Client: The target is a SAM-dependent methyltransferase from Bdellovibrio, possibly just one domain of it.

Target sequence: MQLIFDQLLPGQPVWDFCCDHGILGISAYRSGLFPEVYFVDQVAHIMDQLRARFSEKHFDELSTSRAEFFTSAGEDLDTVLKGNVVIAGVGTHTIFKILNSLHQKDLLQAQRVILCPQNYEDKLIGFLSEIPNFQYEFCNEHYEFVERGRARKLLILHKKSVMESV

Starting minibinder: SEMERLKREVLRRQRQLMKVKQRAIDMRDDPSGRYSPEEIRRQARILKRAQRDFQAFARAVYDGQ

Every structure here, like every gain, loss or neutral effect, is a computed estimate rather than a measurement.

What does Lys48→His/Gln55→Ile/Ala58→Ile do to the binder?

Consultant: It gives a large predicted loss, with no reliable docking. All these mutations lie on the binder's second helix. In the starting design, our template, Lys48 hydrogen-bonds to the backbone of target Asp60, and Gln55 to that of target Gly32 and Phe34. Isoleucine's side chain cannot form such bonds, which may contribute.

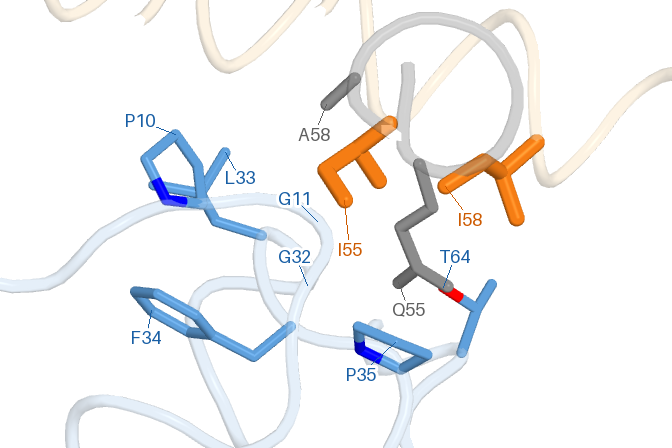
Gln55→Ile and Ala58→Ile near target Pro10, Gly32 and Phe34, with old side chains gray, new ones orange and target residues blue. Here and below, any dashes link polar atoms that lie close in one sampled model; the text goes by what most predictions agree on, which may be fewer bonds.

Client: What about Gln14→Val/Lys21→Thr/Tyr62→Arg?

Consultant: The predicted loss is large, and the binder's placement becomes uncertain. On the first helix, Gln14 hydrogen-bonds to the backbone of target Ser31, and Lys21 forms a salt bridge with target Glu61. Valine offers no polar group and threonine no charge. Tyr62, on the second helix, only grazes the target.

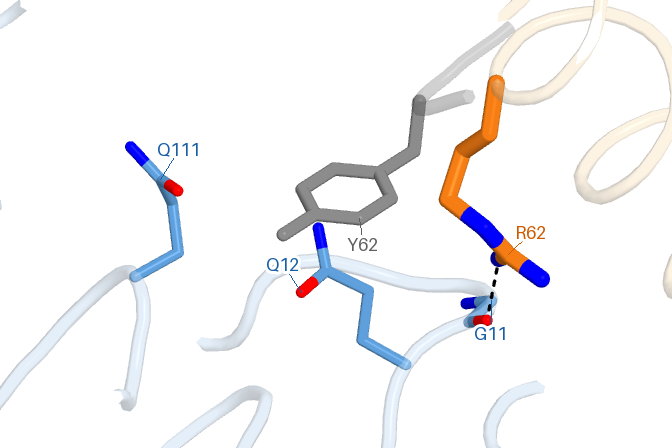
Tyr62→Arg beside target Gly11, Gln12 and Gln111.

Client: How does Gln51→Leu/Gln55→Tyr fare?

Consultant: It is a predicted loss. Gln51, on the second helix, hydrogen-bonds to the backbone of target Leu62 and Thr64, whereas leucine merely rests against Thr64. Tyr55 keeps the bond to target Gly32 and adds one to Thr64, but drops the one to Phe34. The binder shifts, and its Lys21 loses the salt bridge. Exposed loop backbone needs polar partners, so the glutamine amides probably suit it better.

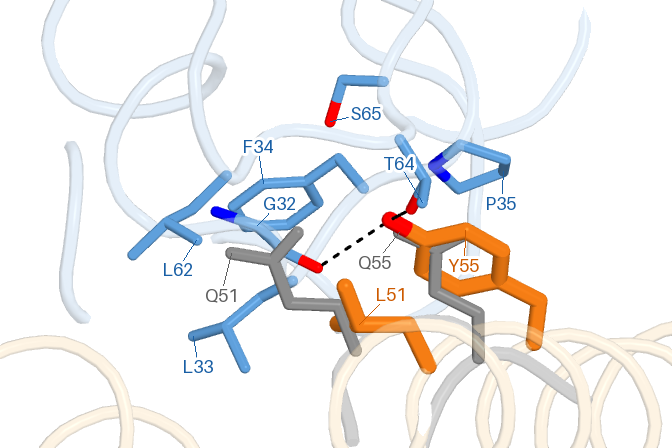
Gln51→Leu and Gln55→Tyr among target Gly32, Phe34, Leu62 and Thr64.

Client: And Ile40→Arg/Phe54→Leu/Ala58→Met?

Consultant: A large predicted loss follows, without a dependable pose. On the second helix, Phe54 lies against the target's hydrophobic Pro10 and Leu33, while Ile40 and Ala58 only brush the surface. Leucine offers less bulk and methionine demands more room, but their effects cannot be separated from the arginine's.

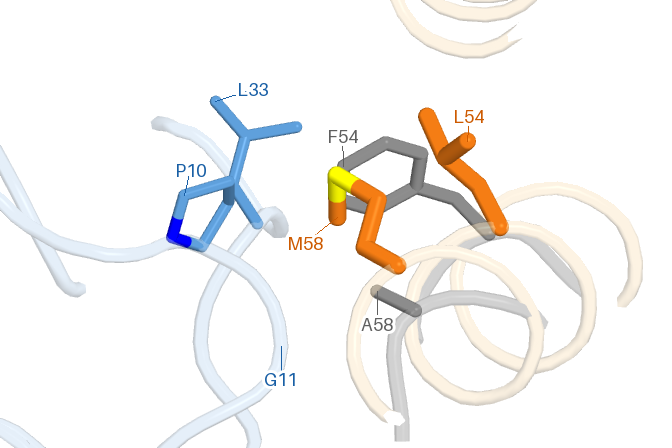
Phe54→Leu and Ala58→Met near target Pro10, Gly11 and Leu33.

Client: What comes of Gln51→Arg/Gln55→Val/Tyr62→Arg?

Consultant: This trial also shows a large predicted loss and no trustworthy placement. The template's glutamines can both donate and accept hydrogen bonds along the target's loops. Arginine's side chain only donates and valine's does neither, which could leave backbone groups unpaired.

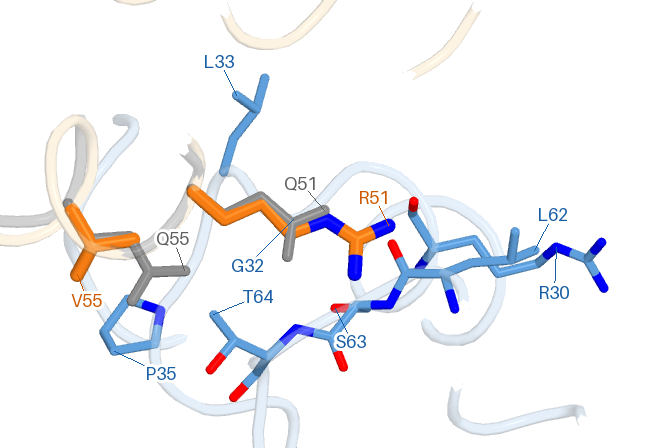
Gln51→Arg and Gln55→Val, overlaid on the template pose, near target Gly32, Pro35 and Thr64.

Client: Suppose we take Gln51→Phe/Gln55→Lys/Tyr62→Glu?

Consultant: The result is a large predicted loss, with the docking unresolved. Phenylalanine cannot reproduce Gln51's backbone bonds, and lysine would bring a charge to where Gln55 meets target Leu33 and Pro35. Either might hurt, as might the new glutamate.

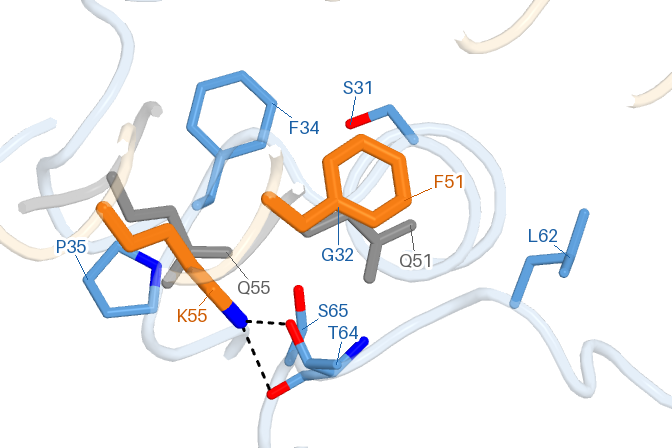
Gln51→Phe and Gln55→Lys near target Gly32, Phe34 and Thr64.

Client: How about Leu17→Lys/Gln51→Ile/Phe54→Trp?

Consultant: Again the predicted loss is large, and no convincing complex emerges. Leu17, on the first helix, makes only glancing contact with target Glu61 and Leu62. Removing Gln51's amide is a plausible cause, though tryptophan might also crowd target Pro10 and Leu33.

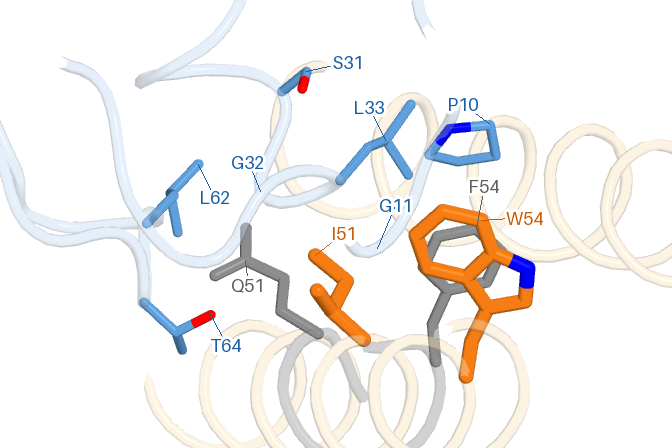
Gln51→Ile and Phe54→Trp near target Pro10, Leu33 and Thr64.

Client: What happens with Lys48→Ser/Ala58→Trp/Tyr62→Gln?

Consultant: It brings a large predicted loss and an unsettled pose. Serine is probably too short to follow Lys48 along target Glu61, Ser63 and Thr64. Tryptophan also puts a big ring where Ala58 just meets the target's Pro10–Gly11 loop, perhaps with too little space.

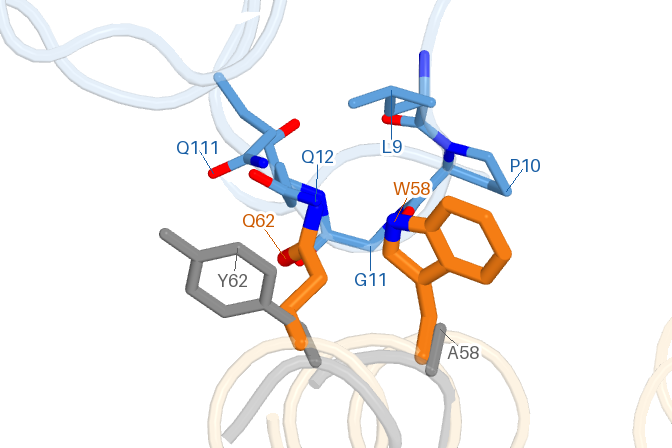
Ala58→Trp and Tyr62→Gln, overlaid on the template pose, beside target Pro10, Gly11 and Gln12.

Client: And Leu17→Met/Lys48→Arg/Phe54→Met?

Consultant: That is a predicted gain, and it becomes the template. The binder shifts, and flexible Met17 reaches target Leu33, as does Gln14. Arg48 retains only the contact with target Thr64, and Met54 keeps Leu33 but leaves Pro10. Lys21 trades its salt bridge for a bond to the backbone of target Arg30. Better cover of hydrophobic Leu33 may explain the gain, though this trial alone cannot assign credit.

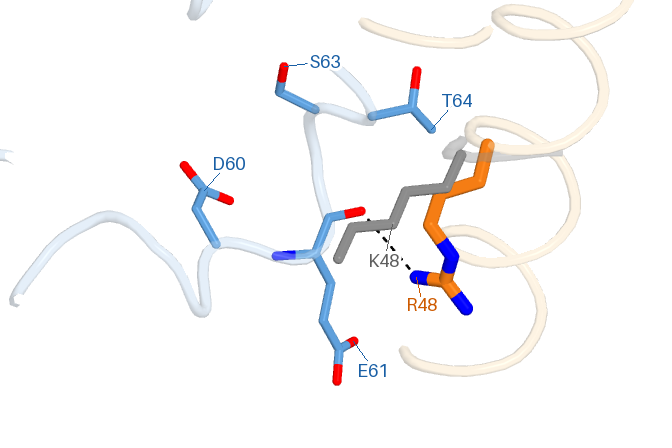
Lys48→Arg beside target Asp60, Glu61, Ser63 and Thr64.

Client: From there, what does Ala44→Val/Ala58→Glu do?

Consultant: It produces a large predicted loss, leaving the binding mode in doubt. Ala44, on the second helix, skims target Leu62, and Ala58 now sits against target Pro10. Glutamate would put a larger, charged group against that nonpolar ring, and valine is less comfortable than alanine in a helix.

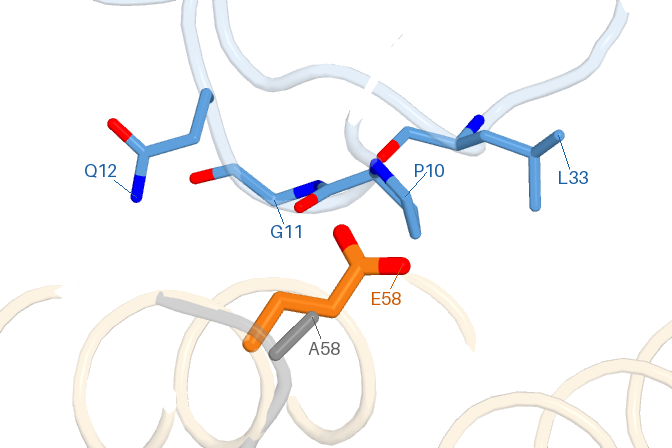
Ala58→Glu, overlaid on the template pose, near target Pro10, Gly11 and Gln12.

Client: What of Met17→Lys/Gln55→Ile/Ala58→Pro?

Consultant: A large loss is predicted, with no credible docking. Lysine puts a charge where Met17 covers target Leu33. Isoleucine removes Gln55's hydrogen bonds to target Gly32, Phe34 and Thr64, and proline tends to break helices. Any of these could be responsible.

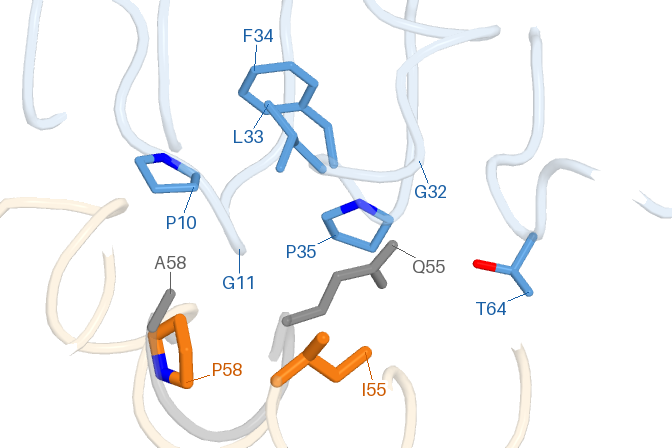
Gln55→Ile and Ala58→Pro, overlaid on the template pose, near target Pro10, Gly32 and Phe34.

Client: How does Gln14→Leu/Ala58→Leu turn out?

Consultant: It registers a large predicted loss, although the binder still docks. Leu14 scarcely reaches target Leu33, and the binder's Met54 loses that contact. Leu58 still meets target Pro10, but binder Tyr62 leaves it, while binder Arg59 gains target Gln12. Thinner cover of Leu33 may matter, but the contacts do not explain so large a drop.

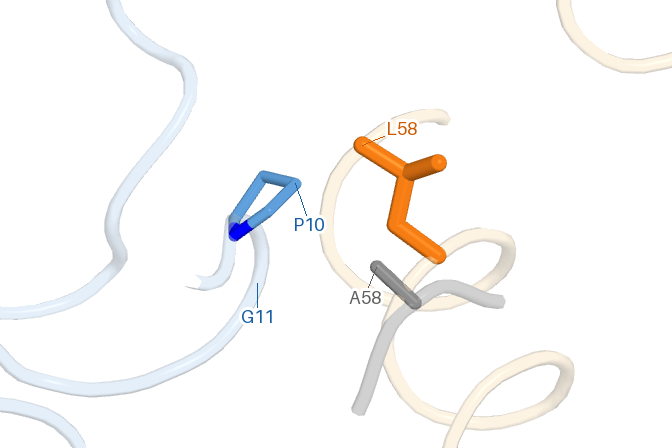
Ala58→Leu beside target Pro10 and Gly11.

Client: And Arg48→Lys/Met54→Phe?

Consultant: We get a predicted gain and a new template. Lys48 hydrogen-bonds to the backbone of target Glu61 and lies along Leu62 as well as Thr64. Phe54 spans target Pro10 and Leu33, where methionine meets only Leu33. Both mutations restore starting residues, leaving Leu17→Met as the sole difference from the start, so the improvement over that design belongs to Met17.

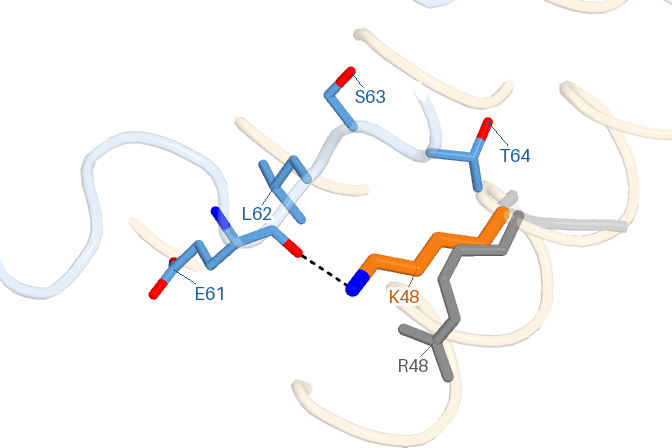
Arg48→Lys beside target Glu61, Leu62 and Thr64.

Client: What does Lys21→Leu/Ala44→Ile/Phe54→Leu give?

Consultant: It yields a predicted gain, so these mutations carry forward into the template. Leu21 gives up lysine's bond to the backbone of target Arg30 and settles against Ser31 and Leu62. Ile44 fully contacts that same Leu62, which alanine only skims. Leu54 leaves target Pro10 and hardly reaches Leu33, but binder Val10 now meets Pro10. Enclosing Leu62 from both helices plausibly outweighs the missing ring and a new proximity between positively charged binder Arg28 and target Arg30.

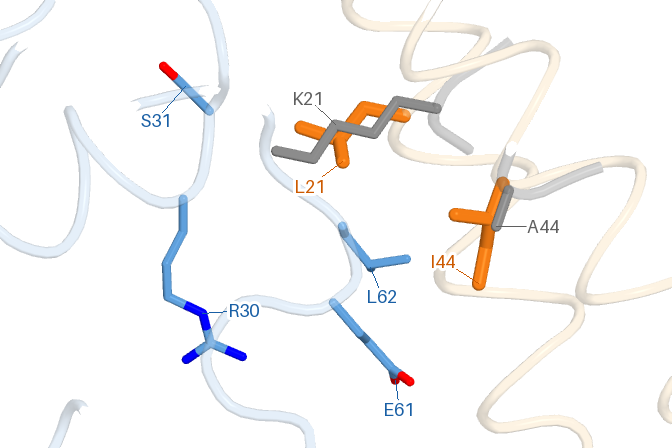
Lys21→Leu and Ala44→Ile near target Arg30, Ser31 and Leu62.

Client: What about Ala24→Thr/Gln51→Ile/Ala58→Thr?

Consultant: The predicted loss is large, and the pose cannot be trusted. Isoleucine removes Gln51's hydrogen bonds to target Leu62 and Thr64. The threonines add branching near target Leu62, on the binder's first helix, and near target Pro10, on its second. These branched residues may also weaken the helices.

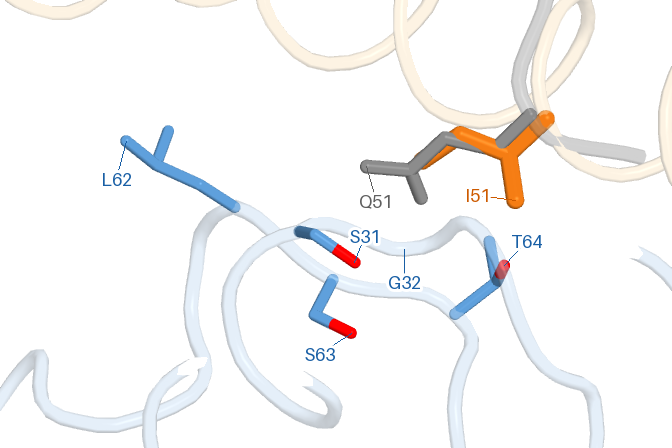
Gln51→Ile, overlaid on the template pose, near target Gly32, Leu62 and Thr64.

Client: How does Met17→Gln/Met18→Val/Lys48→Glu do?

Consultant: It suffers a large predicted loss, with no clear placement. Both methionines, on the first helix, cover target Leu33; glutamine is more polar and valine shorter. Glutamate cannot donate Lys48's hydrogen bond to the backbone of target Glu61, and may be repelled by that acidic stretch.

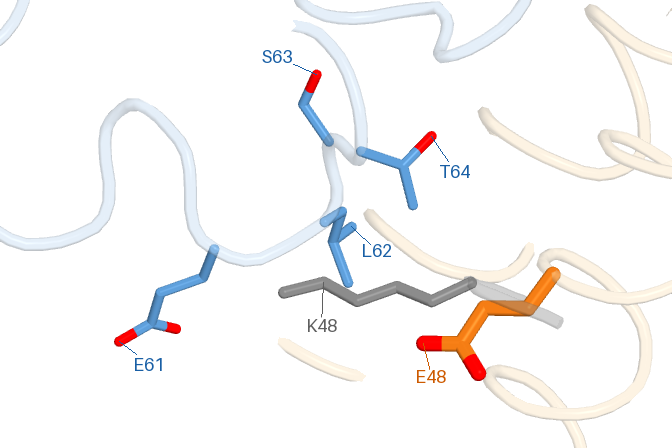
Lys48→Glu beside target Glu61, Leu62 and Thr64.

Client: And Leu21→Tyr/Gln51→Met?

Consultant: This one is a predicted loss. Tyr21 keeps target Leu62 but loses Ser31. Met51 lies against target Gly32, Ser63 and Thr64 without glutamine's hydrogen bonds. The binder's Met17 and Met18 also leave target Leu33, and its Val10 leaves Pro10. New bonds from binder Gln14 and Gln55 apparently do not compensate.

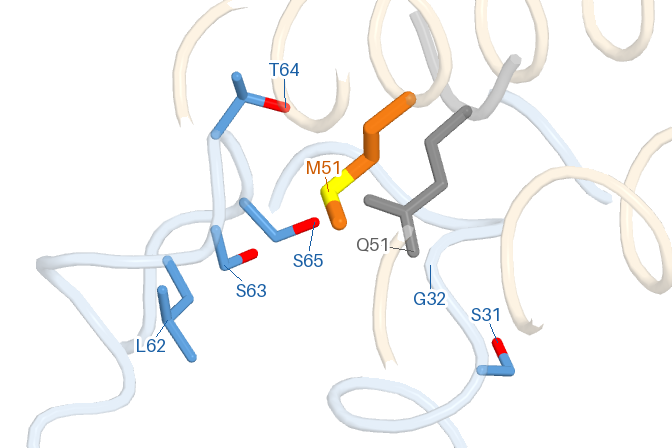
Gln51→Met among target Gly32, Leu62, Ser63 and Thr64.

Client: What is the effect of Gln55→Val/Tyr62→Trp?

Consultant: The outcome is a predicted loss. Val55 touches target Gly11 and Pro35, but loses Leu33 and the hydrogen bonds to Gly32, Phe34 and Thr64. Trp62 stays against target Leu9 and Gln12 and bonds to the backbone of Pro10, while the link to Gln111 disappears. Binder Asp63 also loses its bond to target Gln12. The missing glutamine is the likelier cause.

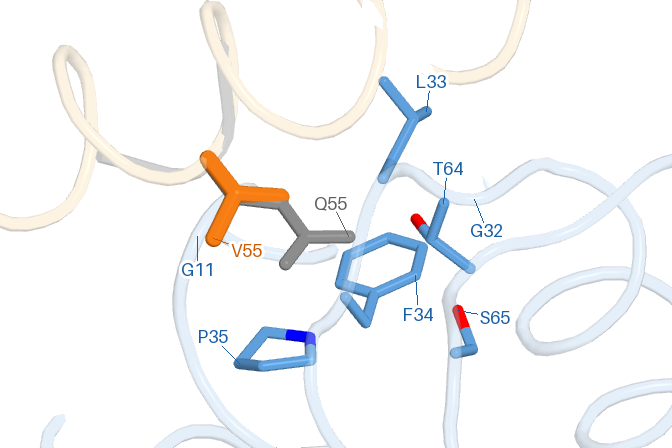
Gln55→Val near target Gly11, Gly32, Phe34 and Pro35.

Client: And Leu21→Arg/Gln55→Val/Arg59→Gln?

Consultant: A predicted loss results, and the template stands. Arg21 bonds to the backbone of target Arg30 but gives up Leu62, which binder Ile25 now touches. Gln59, on the second helix, turns a marginal contact into a bond with the backbone of target Gly11. Val55 again lacks glutamine's hydrogen bonds, and the new ones seem a poor substitute.

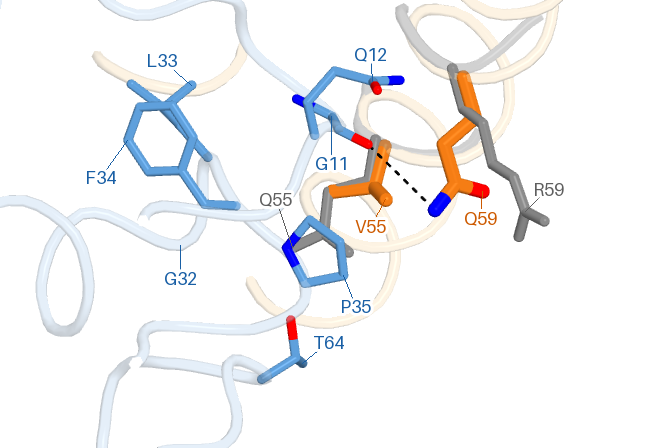
Gln55→Val and Arg59→Gln near target Gly11, Gly32 and Phe34.

Client: Which design is best overall?

Consultant: The one carrying Leu17→Met/Lys21→Leu/Ala44→Ile/Phe54→Leu. It shows a large predicted gain over the start, with a confidently modelled interface.

Its sequence is: SEMERLKREVLRRQRQMMKVLQRAIDMRDDPSGRYSPEEIRRQIRILKRAQRDLQAFARAVYDGQ

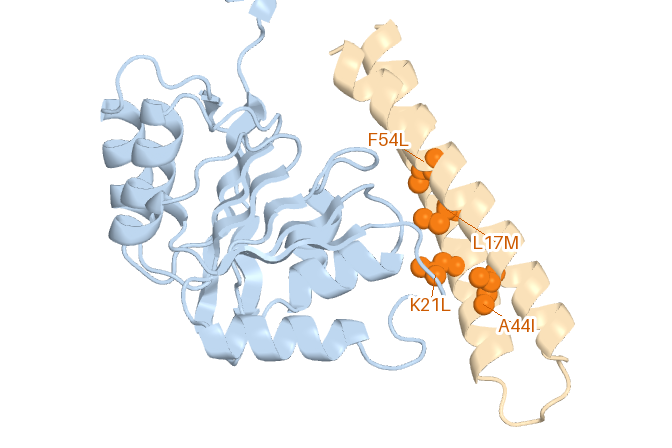
The final complex, with the target pale blue, the binder pale orange and side chains that differ from the start as orange spheres.

Client: So what does this target want from a binder?

Consultant: The predictions favor a polar center with hydrophobic flanks. Binder Gln51 and Gln55 supply amides that hydrogen-bond to the target's loop backbone at Gly32, Phe34, Leu62 and Thr64. Every trial replacing either gives a predicted loss, though always alongside other mutations. Next to them, Lys48 reaches the backbone of target Glu61.

On the flanks, the predictions favor long nonpolar side chains, Met17 and Met18, over target Leu33, and aliphatic Leu21, Ile44 and Leu47 around target Leu62. Met17 has the clearest individual support. Binder Tyr62 lays its ring against target Leu9, Pro10 and Gln12, while binder position 54 accommodates either phenylalanine or leucine.

They also favor a small alanine at binder position 58, facing target Pro10: every replacement comes with a large predicted loss, though none is tested alone. The changes to avoid, on these predictions, are bulk or proline there, an acid at binder position 48, polar side chains at binder position 17, and giving up either central glutamine.